Replacements in a nanobody against an ADP-ribosylation factor

The target is the ADP-ribosylation factor from Euplotes crassus, in a sequence that may be one domain of it: MGVFVSIWDKLFGEEDKNFKILILGLDQAGKTTILEKIQGKMDGEPVPTIGYNHQKVRMRNVSLDAWDLSGQERMRKIWKHYFVDTGGIIFVIDCTDFDRIEIAKDELNYLLAEPELMNIPILILANKQDIPEAMGVSQLRKNLGVVEEEHKRRIKIQESSAIQDEGLDAGFEWLVKILTNEEDDE
The starting nanobody, with residues numbered sequentially along the chain: QVQLQESGGGLVQAGGSLRLSCAASGRIDDNYAMGWFRQAPGKEREFVAAIFLEGGFTNYADSVKGRFTISRDNAKNTVYLQMNSLKPEDTAVYYCAAERLSEGRNGEIYWGQGTQVTVSS

A model of the two together, with the target as the first chain:
Amino acid sequence: MGVFVSIWDKLFGEEDKNFKILILGLDQAGKTTILEKIQGKMDGEPVPTIGYNHQKVRMRNVSLDAWDLSGQERMRKIWKHYFVDTGGIIFVIDCTDFDRIEIAKDELNYLLAEPELMNIPILILANKQDIPEAMGVSQLRKNLGVVEEEHKRRIKIQESSAIQDEGLDAGFEWLVKILTNEEDDE
Amino acid sequence: QVQLQESGGGLVQAGGSLRLSCAASGRIDDNYAMGWFRQAPGKEREFVAAIFLEGGFTNYADSVKGRFTISRDNAKNTVYLQMNSLKPEDTAVYYCAAERLSEGRNGEIYWGQGTQVTVSS
């Protein structure tokens, strides 16, 4: 609890900056659980939205926008409106959803190919690790073909269980460290 | 600022159809989603349908899937809700809403005044 709050408080200390973080992933990957946990621990304000495809939370100078991905080109056009001014991406993967891992991979590859996101850190949460059958990080990395900490690409794969509140602190700490050192990274 | 005006509500028998319209004034562009909510007496306002103006992606509440269709007039700042196979439980005040999808900004949802839909047995 205290470590979680201290991680996010670092962003609040950067009062002259506004941080926008996108939380992306297929429906039911755990994005709502993660967003609600951050909102509750940081006393965030939910922001009204239309439809079931996205949720927003505001916490002082930090904005969290969660979007369900579908693999459809039309949906990609919608969330591209959020690429401008985005400081970081949390990409959530349900590691028990073997049937849709290729769809998640396709959406991630689309993000990696976007020029506007080239310098944006991407935290991949390999979620639902509380379930014994979940794909582990080693196997997930092979399936995705992603190499962490590539030359100009800052990507981290973090095991997590949003329900069990495990692994989130480590992932968020990595992401926030990059966001608070923005001048060093760009 | 965006102002929204609903029309097309009314009284209809179960199994019937209605078409709601929502005309938007002000600056509406493809950086918006528009949609419909409804509120029955004594209940909370609930989501019905949405259309994202860029790309035309649509989203529906489970209770109306297959019966309701949201659409946009390409030449006007107007969205429509075609309601077919109406049931008494669809009786509610229907509100049009518009959300600006601006990056970094939150909380800009505009609401209409509502239009009554009554479905009789």
All structures and effects described here are calculated from modelled interfaces; none has been measured in an experiment.

Q: The starting nanobody is the first baseline. In it, N59K changes a CDR2 residue and E99K a CDR3 residue. What happens to binding?

A: The pair is predicted to weaken binding greatly, so the baseline stays. Before the change, the side chain of Asn59 hydrogen-bonds to the backbone of the target's Tyr52. Glu99 packs on the target's Thr49 and Ile50, hydrogen-bonds to His54 and the Ile50 backbone, and forms a salt bridge with Lys56. Neither lysine can be placed with confidence. A likely reason is charge: Lys99 would bring a positive group towards the target's positive Lys56.

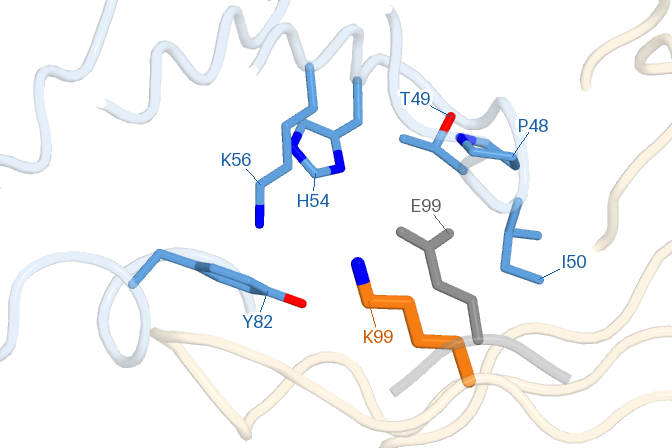
E99K in close-up, with the old side chain gray, the new one orange and target residues including Ile50, His54 and Lys56 blue. Each close-up shows one of several predicted models, with close polar atoms joined by dashes; the text counts only contacts that most of the models share.

Q: Four replacements go into the same baseline: G55S in CDR2, and L101D, S102R and N106E in CDR3. Does the interface gain or lose?

A: It loses heavily, by prediction, and the baseline is kept. Gly55 and Leu101 had each offered a backbone hydrogen bond, to the target's Arg74 and Tyr82 respectively. Leu101 also packed on Tyr82, Asn106 packed on Arg58, and Ser102 only grazed Tyr82. The model settles on no reliable position for the new residues. One plausible factor is that Asp101 puts a charge where a nonpolar side chain had packed, though the four changes cannot be separated.

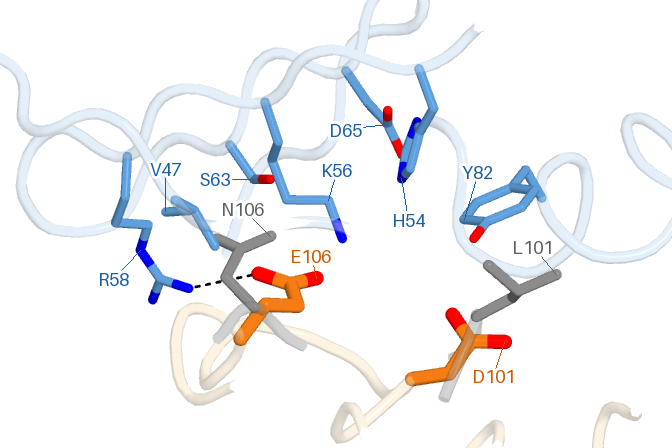
L101D and N106E in close-up, with target residues including Lys56, Arg58 and Tyr82.

Q: The next design combines F57Y in CDR2 with A97N, E99P and L101I in CDR3, again on the starting nanobody. How does it compare?

A: Binding is predicted to be far weaker, and the baseline does not change. Phe57 had packed on the target's Asn53, Met75 and Ile78, Ala97 on Ile50, and Leu101 on Tyr82, while Glu99 held its bonds to Ile50, His54 and Lys56. No trustworthy arrangement emerges for the replacements. Proline probably costs something at 99, since its side chain has neither charge nor hydrogen-bonding group, but the design does not isolate it.

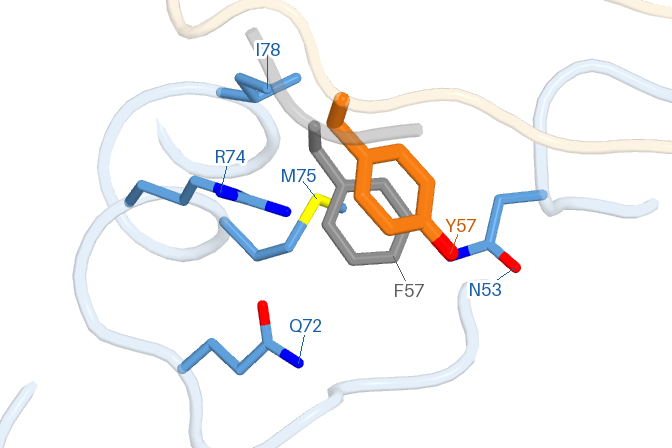
F57Y in close-up, with the target's Asn53, Gln72, Arg74, Met75 and Ile78.

Q: Still on the starting nanobody, F52Y changes CDR2, while L101P, R105F and G107S change CDR3. What follows?

A: This design is predicted to strengthen binding and becomes the new baseline. Tyr52 still packs on the target's Trp67 and Ile78, gives up His54, and gains a side-chain hydrogen bond to the Ile50 backbone. Pro101 packs on His81 and Tyr82. Arg105 had no steady contact, whereas Phe105 packs on Asn18, Phe19, Arg58, Asn61, Val62 and Ser63. Ser107 gains a backbone hydrogen bond to Lys56. Elsewhere, Glu99 loses its bond to the Ile50 backbone. The broad contact of aromatic Phe105 may account for much of the gain, but the four arrive together.

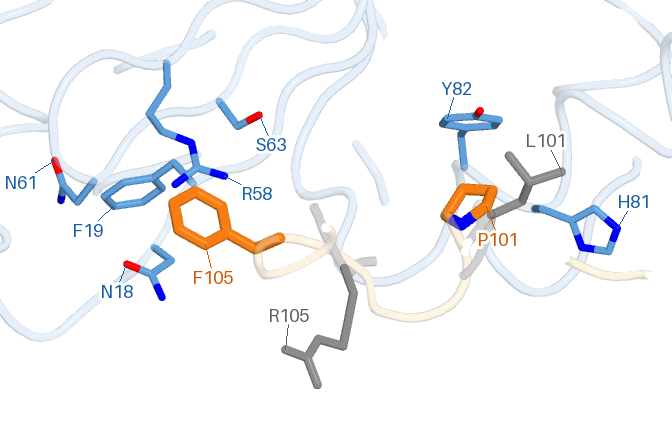
R105F and L101P in close-up, the old binder laid onto the new pose, with target residues including Asn18, Arg58, His81 and Tyr82.

Q: Two neighbours in CDR2 change on this new baseline: G56N and F57Y. What is the effect?

A: Binding is predicted to be stronger, and the pair is carried forward. The contacts do not explain why. Residue 56 has no steady partner on the target before or after, and Tyr57 packs on the same Arg74, Met75 and Ile78 as Phe57 did. The binder's Asn59 even loses a hydrogen bond to the target's Asn53.

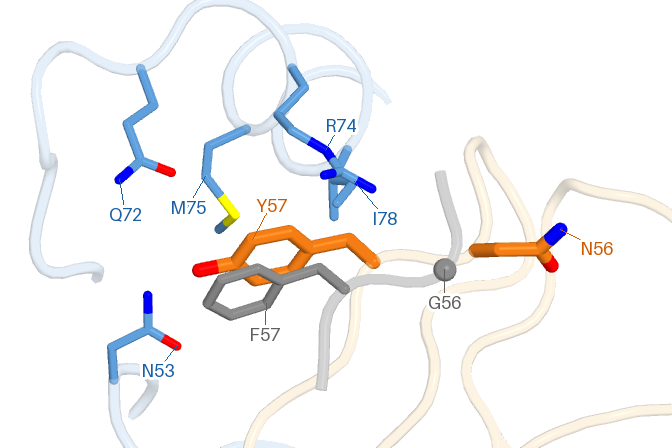
F57Y and G56N in close-up, with the target's Asn53, Gln72, Arg74, Met75 and Ile78.

Q: On the updated baseline, N31S alters CDR1 and P101L returns leucine to CDR3. Which way does binding move?

A: It is predicted to weaken, so both replacements are dropped. Asn31 had packed on and hydrogen-bonded to the target's His81; Ser31 only packs there. Residue 101 now touches Tyr82 but no longer His81. Glu99 regains its bond to the Ile50 backbone, yet the binder's Asn59 loses its bond to the Tyr52 backbone. With contacts both won and lost, the cause stays uncertain.

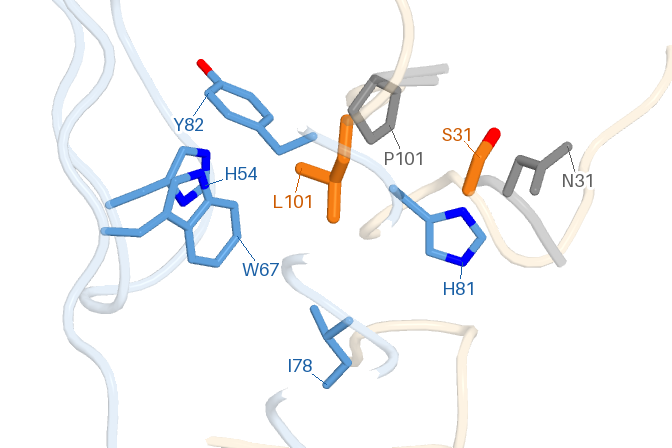
P101L and N31S in close-up, with the target's His54, Trp67, Ile78, His81 and Tyr82.

Q: The next design carries N31S in CDR1, Y52F in CDR2, and F105R and N106D in CDR3. How does it fare against the same baseline?

A: The prediction is weaker binding, and the baseline stands. Phe52 gains packing on the target's Asn53 but loses the hydrogen bond to the Ile50 backbone. Arg105 merely brushes Asn18, Lys56 and Arg58, where Phe105 had packed widely and made backbone bonds to Arg58 and Asp85. Asp106 does form a salt bridge with Arg58, which evidently does not make up the difference. Arg105 seems ill suited here, as a positive residue close to two others.

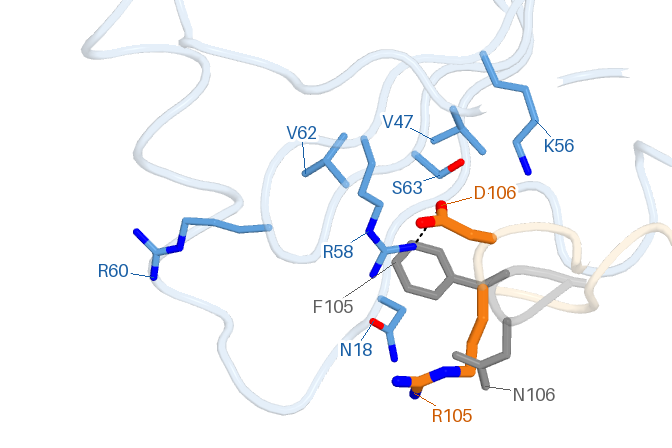
F105R and N106D in close-up, with target residues including Asn18, Lys56, Arg58 and Ser63.

Q: N31S and P101L come back, now joined by N56G in CDR2 and N106D in CDR3. What does this combination do?

A: It is predicted to strengthen binding, and all four replacements enter the baseline. Ser31 loses steady contact with the target, and residue 56 has none either way. Leu101 now packs on Trp67 and Ile78, whereas Pro101 had packed on His81 and Tyr82. Glu99 recovers its bond to the Ile50 backbone, and Asn59 its bond to Asn53. Asp106 lies near the target's Asp85, a like charge that offers no evident benefit. Nonpolar Leu101 meeting nonpolar surface may help, though no replacement is tested alone.

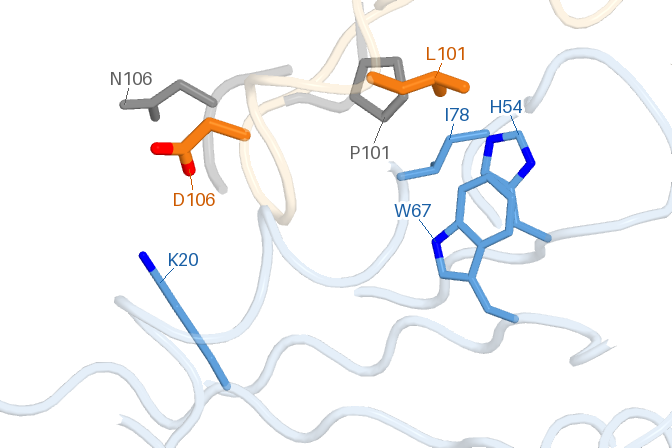
P101L and N106D in close-up, the old binder laid onto the new pose, with the target's Lys20, His54, Trp67 and Ile78.

Q: From this baseline, A50F and N59V change CDR2, and F105Y and D106E change CDR3. Is the result stronger or weaker?

A: Much weaker, according to the prediction, and the baseline is retained. Ala50 had packed on the target's Ile50. Asn59 had hydrogen-bonded to Asn53 and the Tyr52 backbone, and Phe105 had packed on residues including Lys20, Ile21, Leu22 and Tyr82. The new side chains have no dependable position. Valine at 59 cannot make side-chain hydrogen bonds, which is one probable loss among four changes.

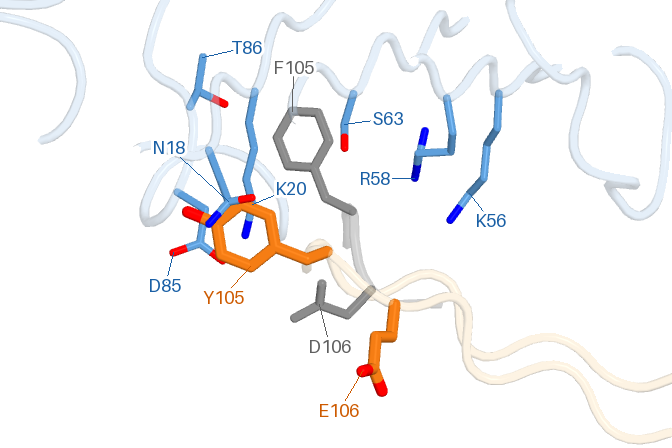
F105Y and D106E in close-up, the variant laid onto the earlier design's pose, with target residues including Lys20, Lys56, Arg58 and Asp85.

Q: Y52F in CDR2 meets E99A, S102F and F105R in CDR3. What becomes of the interface?

A: Binding is predicted to fall sharply, leaving the baseline as it is. Phe52 keeps the target's Trp67 and Ile78 but loses hydrogen bonds to His54 and to the backbones of Ile50 and Asn53. Ala99 keeps only packing on Ile50. Phe102 packs on His81 and adds Tyr82. Arg105 swaps the wide contact of Phe105 for packing on Arg58 alone, and their like charges probably repel.

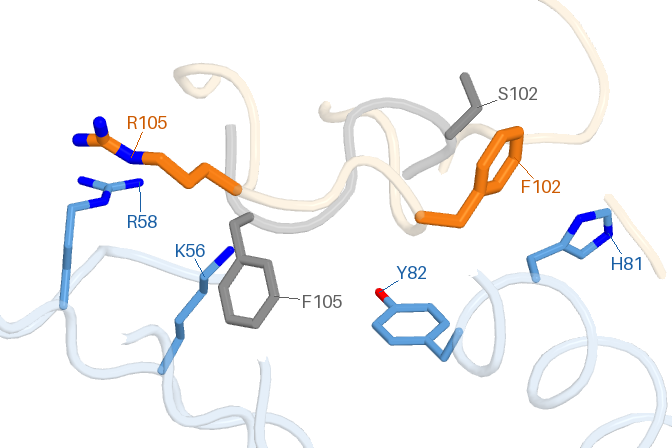
F105R and S102F in close-up, the old binder laid onto the new pose, with the target's Lys56, Arg58, His81 and Tyr82.

Q: Now Y57H changes CDR2, and E99A, F105L and I109F change CDR3. What is the outcome?

A: The design is predicted to bind far more weakly, and nothing is carried forward. Tyr57 had hydrogen-bonded to the target's Gln72 and packed on Met75. Ile109 had packed on Pro48, Thr49 and Ile50, and Glu99 had bonded to His54 and the Ile50 backbone. None of the replacements takes up a position the model can support. Alanine at 99 cannot supply Glu99's side-chain hydrogen bonds, which is likely part of the loss.

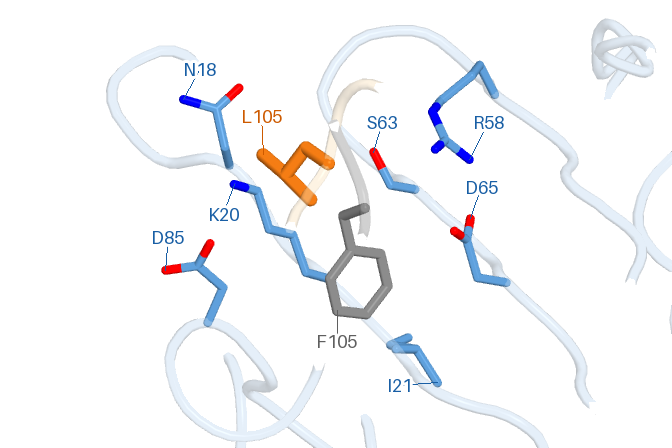
F105L in close-up, the variant laid onto the earlier design's pose, with target residues including Lys20, Ile21, Arg58 and Asp65.

Q: Two glycines are replaced: G35N in CDR1 and G104Y in CDR3. Does the baseline change?

A: It does not, because the pair is predicted to weaken binding greatly. Gly35 had only skimmed the target's Ile50, while Gly104 had made a backbone hydrogen bond to Lys56. No firm placement is found for either new residue. Both positions gain a bulky side chain where there was none, and crowding is a reasonable suspicion.

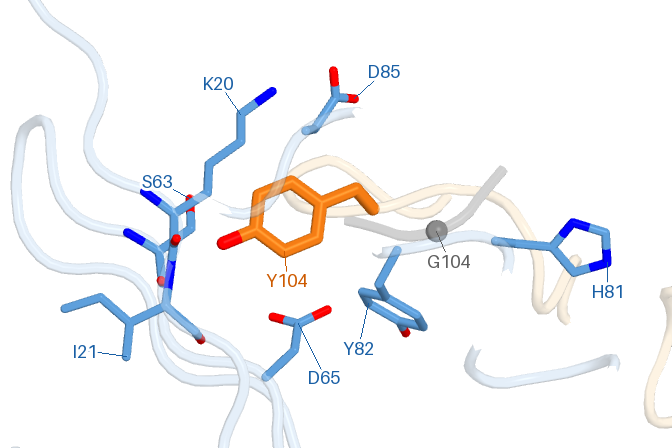
G104Y in close-up, the variant laid onto the earlier design's pose, with target residues including Lys20, Asp65, Tyr82 and Asp85.

Q: L101F and S102Q sit side by side in CDR3. What do they do together?

A: Together they are predicted to cause a large loss of binding, and the baseline holds. Phe101 leaves the target's Trp67 and Ile78 and packs on His81 and Tyr82 instead. Gln102 only grazes His81, where Ser102 had packed. Glu99 loses its hydrogen bond to His54, and Phe105 lets go of Lys20 while gaining Asn18 and Arg58. The larger ring at 101 may not fit where leucine did.

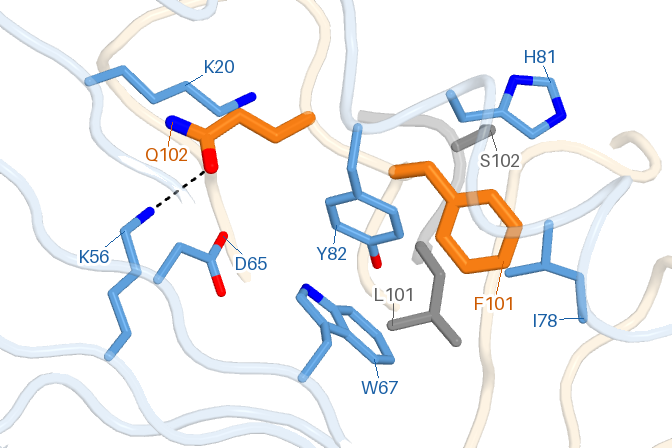
L101F and S102Q in close-up, with target residues including Trp67, Ile78, His81 and Tyr82.

Q: Y52D in CDR2 is paired with S102R in CDR3. How does binding respond?

A: A large weakening is predicted, and the baseline remains. Tyr52 had packed on the target's Asn53, Trp67 and Ile78 and hydrogen-bonded to His54 and two backbones. Asp52 keeps none of this and makes only a backbone hydrogen bond to the target's Tyr52. Arg102 still packs on His81. The whole pose shifts, and Asn59 loses its hydrogen bonds. Asp52 has no aromatic ring to replace the lost packing, a probable contributor.

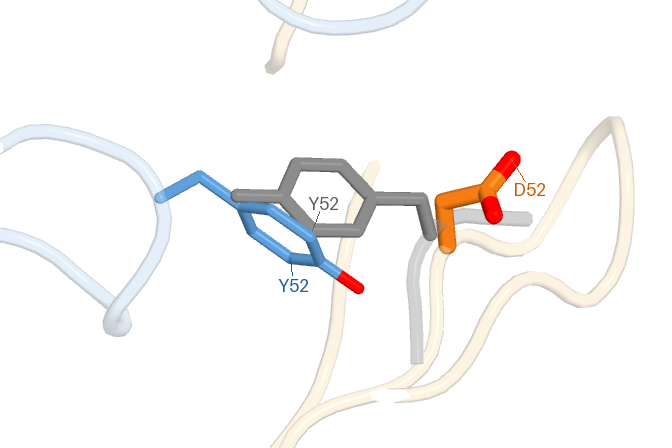
Y52D in close-up, the old binder laid onto the new pose, with the target's Tyr52.

Q: G35L in CDR1 is combined with L101I, G104V and F105Y in CDR3. What is the effect?

A: Binding is predicted to be much weaker, so the baseline is unchanged. The contacts at stake are Leu101 on the target's Trp67 and Ile78, the Gly104 backbone bond to Lys56, and the broad packing of Phe105. The model cannot place the new residues convincingly. Added bulk at both glycines may be to blame, but the small changes at 101 and 105 cannot be excluded.

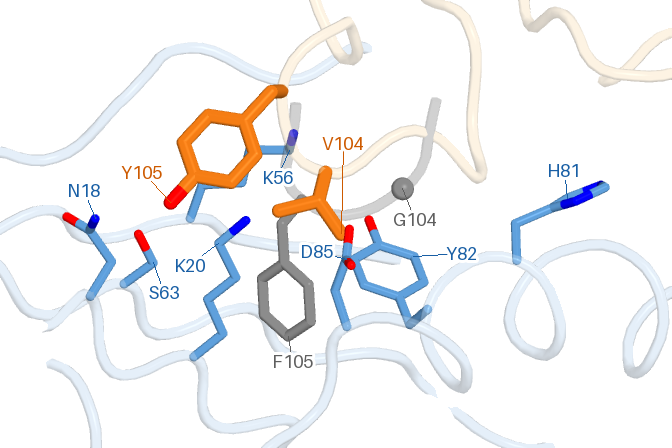
F105Y and G104V in close-up, the variant laid onto the earlier design's pose, with target residues including Lys20, Lys56, Tyr82 and Asp85.

Q: A33M in CDR1, Y52R in CDR2, and F105E and S107W in CDR3 form the next design. Where does it land?

A: Far below the baseline in predicted binding, so it is set aside. Ala33 had packed on the target's Ile50 and Ser107 had hydrogen-bonded to Lys56, alongside the larger contributions of Tyr52 and Phe105. No confident position results for any of the four. Glu105 probably suits the spot poorly, since a charged side chain replaces a ring that packs partly on nonpolar Ile21 and Leu22.

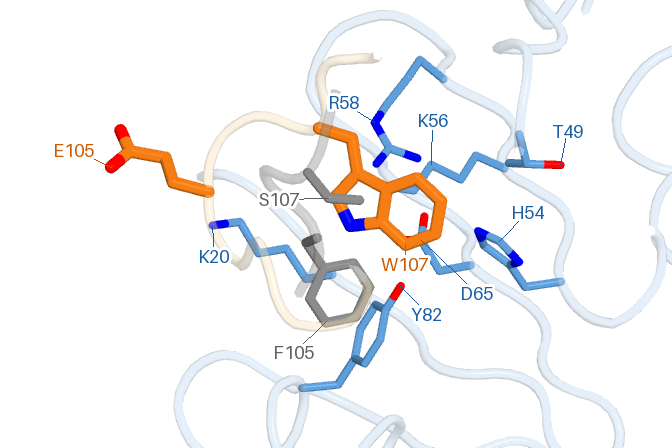
F105E and S107W in close-up, the variant laid onto the earlier design's pose, with target residues including Lys20, His54, Lys56 and Arg58.

Q: Y57F changes CDR2, while E103G, F105L and E108P change CDR3. How does this design compare with the baseline?

A: It is predicted to bind far more weakly, and the baseline is kept. Phe57 packs on the target's Arg74, Met75 and Ile78 but loses the hydrogen bond to Gln72. Leu105 packs on Asn18, Arg58, Asn61 and Ser63, giving up Lys20, Ile21, Leu22 and Tyr82. Gly103 gains only passing contacts, and residue 108 has none before or after. Tyr52 also loses its bond to the Ile50 backbone. Leucine's smaller, non-aromatic side chain may be a poor substitute at 105.

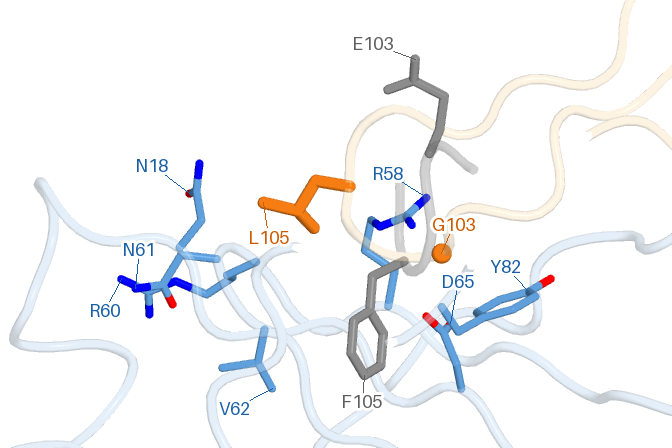
F105L and E103G in close-up, the old binder laid onto the new pose, with target residues including Asn18, Arg58, Asp65 and Tyr82.

The best design overall is therefore the one that brought in N31S, N56G, P101L and N106D. It is predicted to bind far more strongly than the starting nanobody, from which it differs by N31S, F52Y, F57Y, R105F, N106D and G107S: QVQLQESGGGLVQAGGSLRLSCAASGRIDDSYAMGWFRQAPGKEREFVAAIYLEGGYTNYADSVKGRFTISRDNAKNTVYLQMNSLKPEDTAVYYCAAERLSEGFDSEIYWGQGTQVTVSS

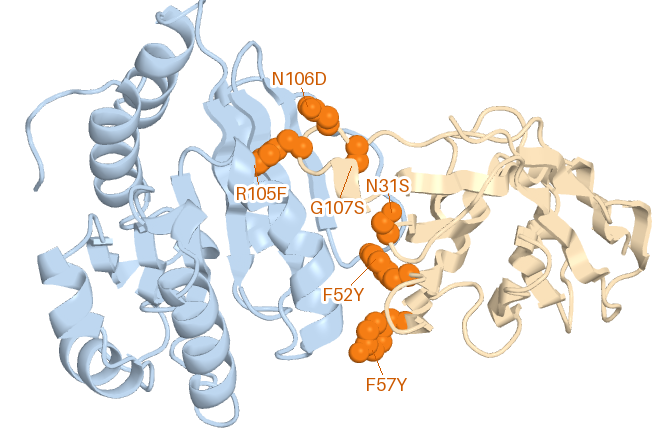
The whole final complex, with the target pale blue, the binder pale orange and the side chains that differ from the start shown as orange spheres.

What does this target want from a binder? The predictions favor an aromatic, nonpolar Phe105 spread over Lys20, Ile21, Leu22 and Tyr82; designs with arginine, glutamate, leucine or tyrosine there all fare worse, though always with other changes. They favor Tyr52, whose ring packs on Trp67 and Ile78 while its side chain hydrogen-bonds around Ile50 and His54. Glu99 and Asn59 appear valuable as polar partners, for Ile50 and His54 and for Asn53 and Tyr52 respectively, and no design that replaces either one improves.

Leu101 is best supported when it reaches Trp67 and Ile78, but its value depends on its surroundings: proline serves in an earlier baseline, and leucine appears in both weaker and stronger designs. Tyr57 is favored more tentatively, since its contacts do not explain its benefit. Small residues look advisable at 33, 35, 50, 97, 102 and 104, where every larger replacement tried accompanies a large predicted loss.

The main things to avoid are a positive charge near Lys56 and Arg58, and charge in place of the nonpolar or aromatic side chains at 52, 101 and 105. Positions 31, 56 and 106 remain open, because their replacements appear only in company and with mixed or unexplained results.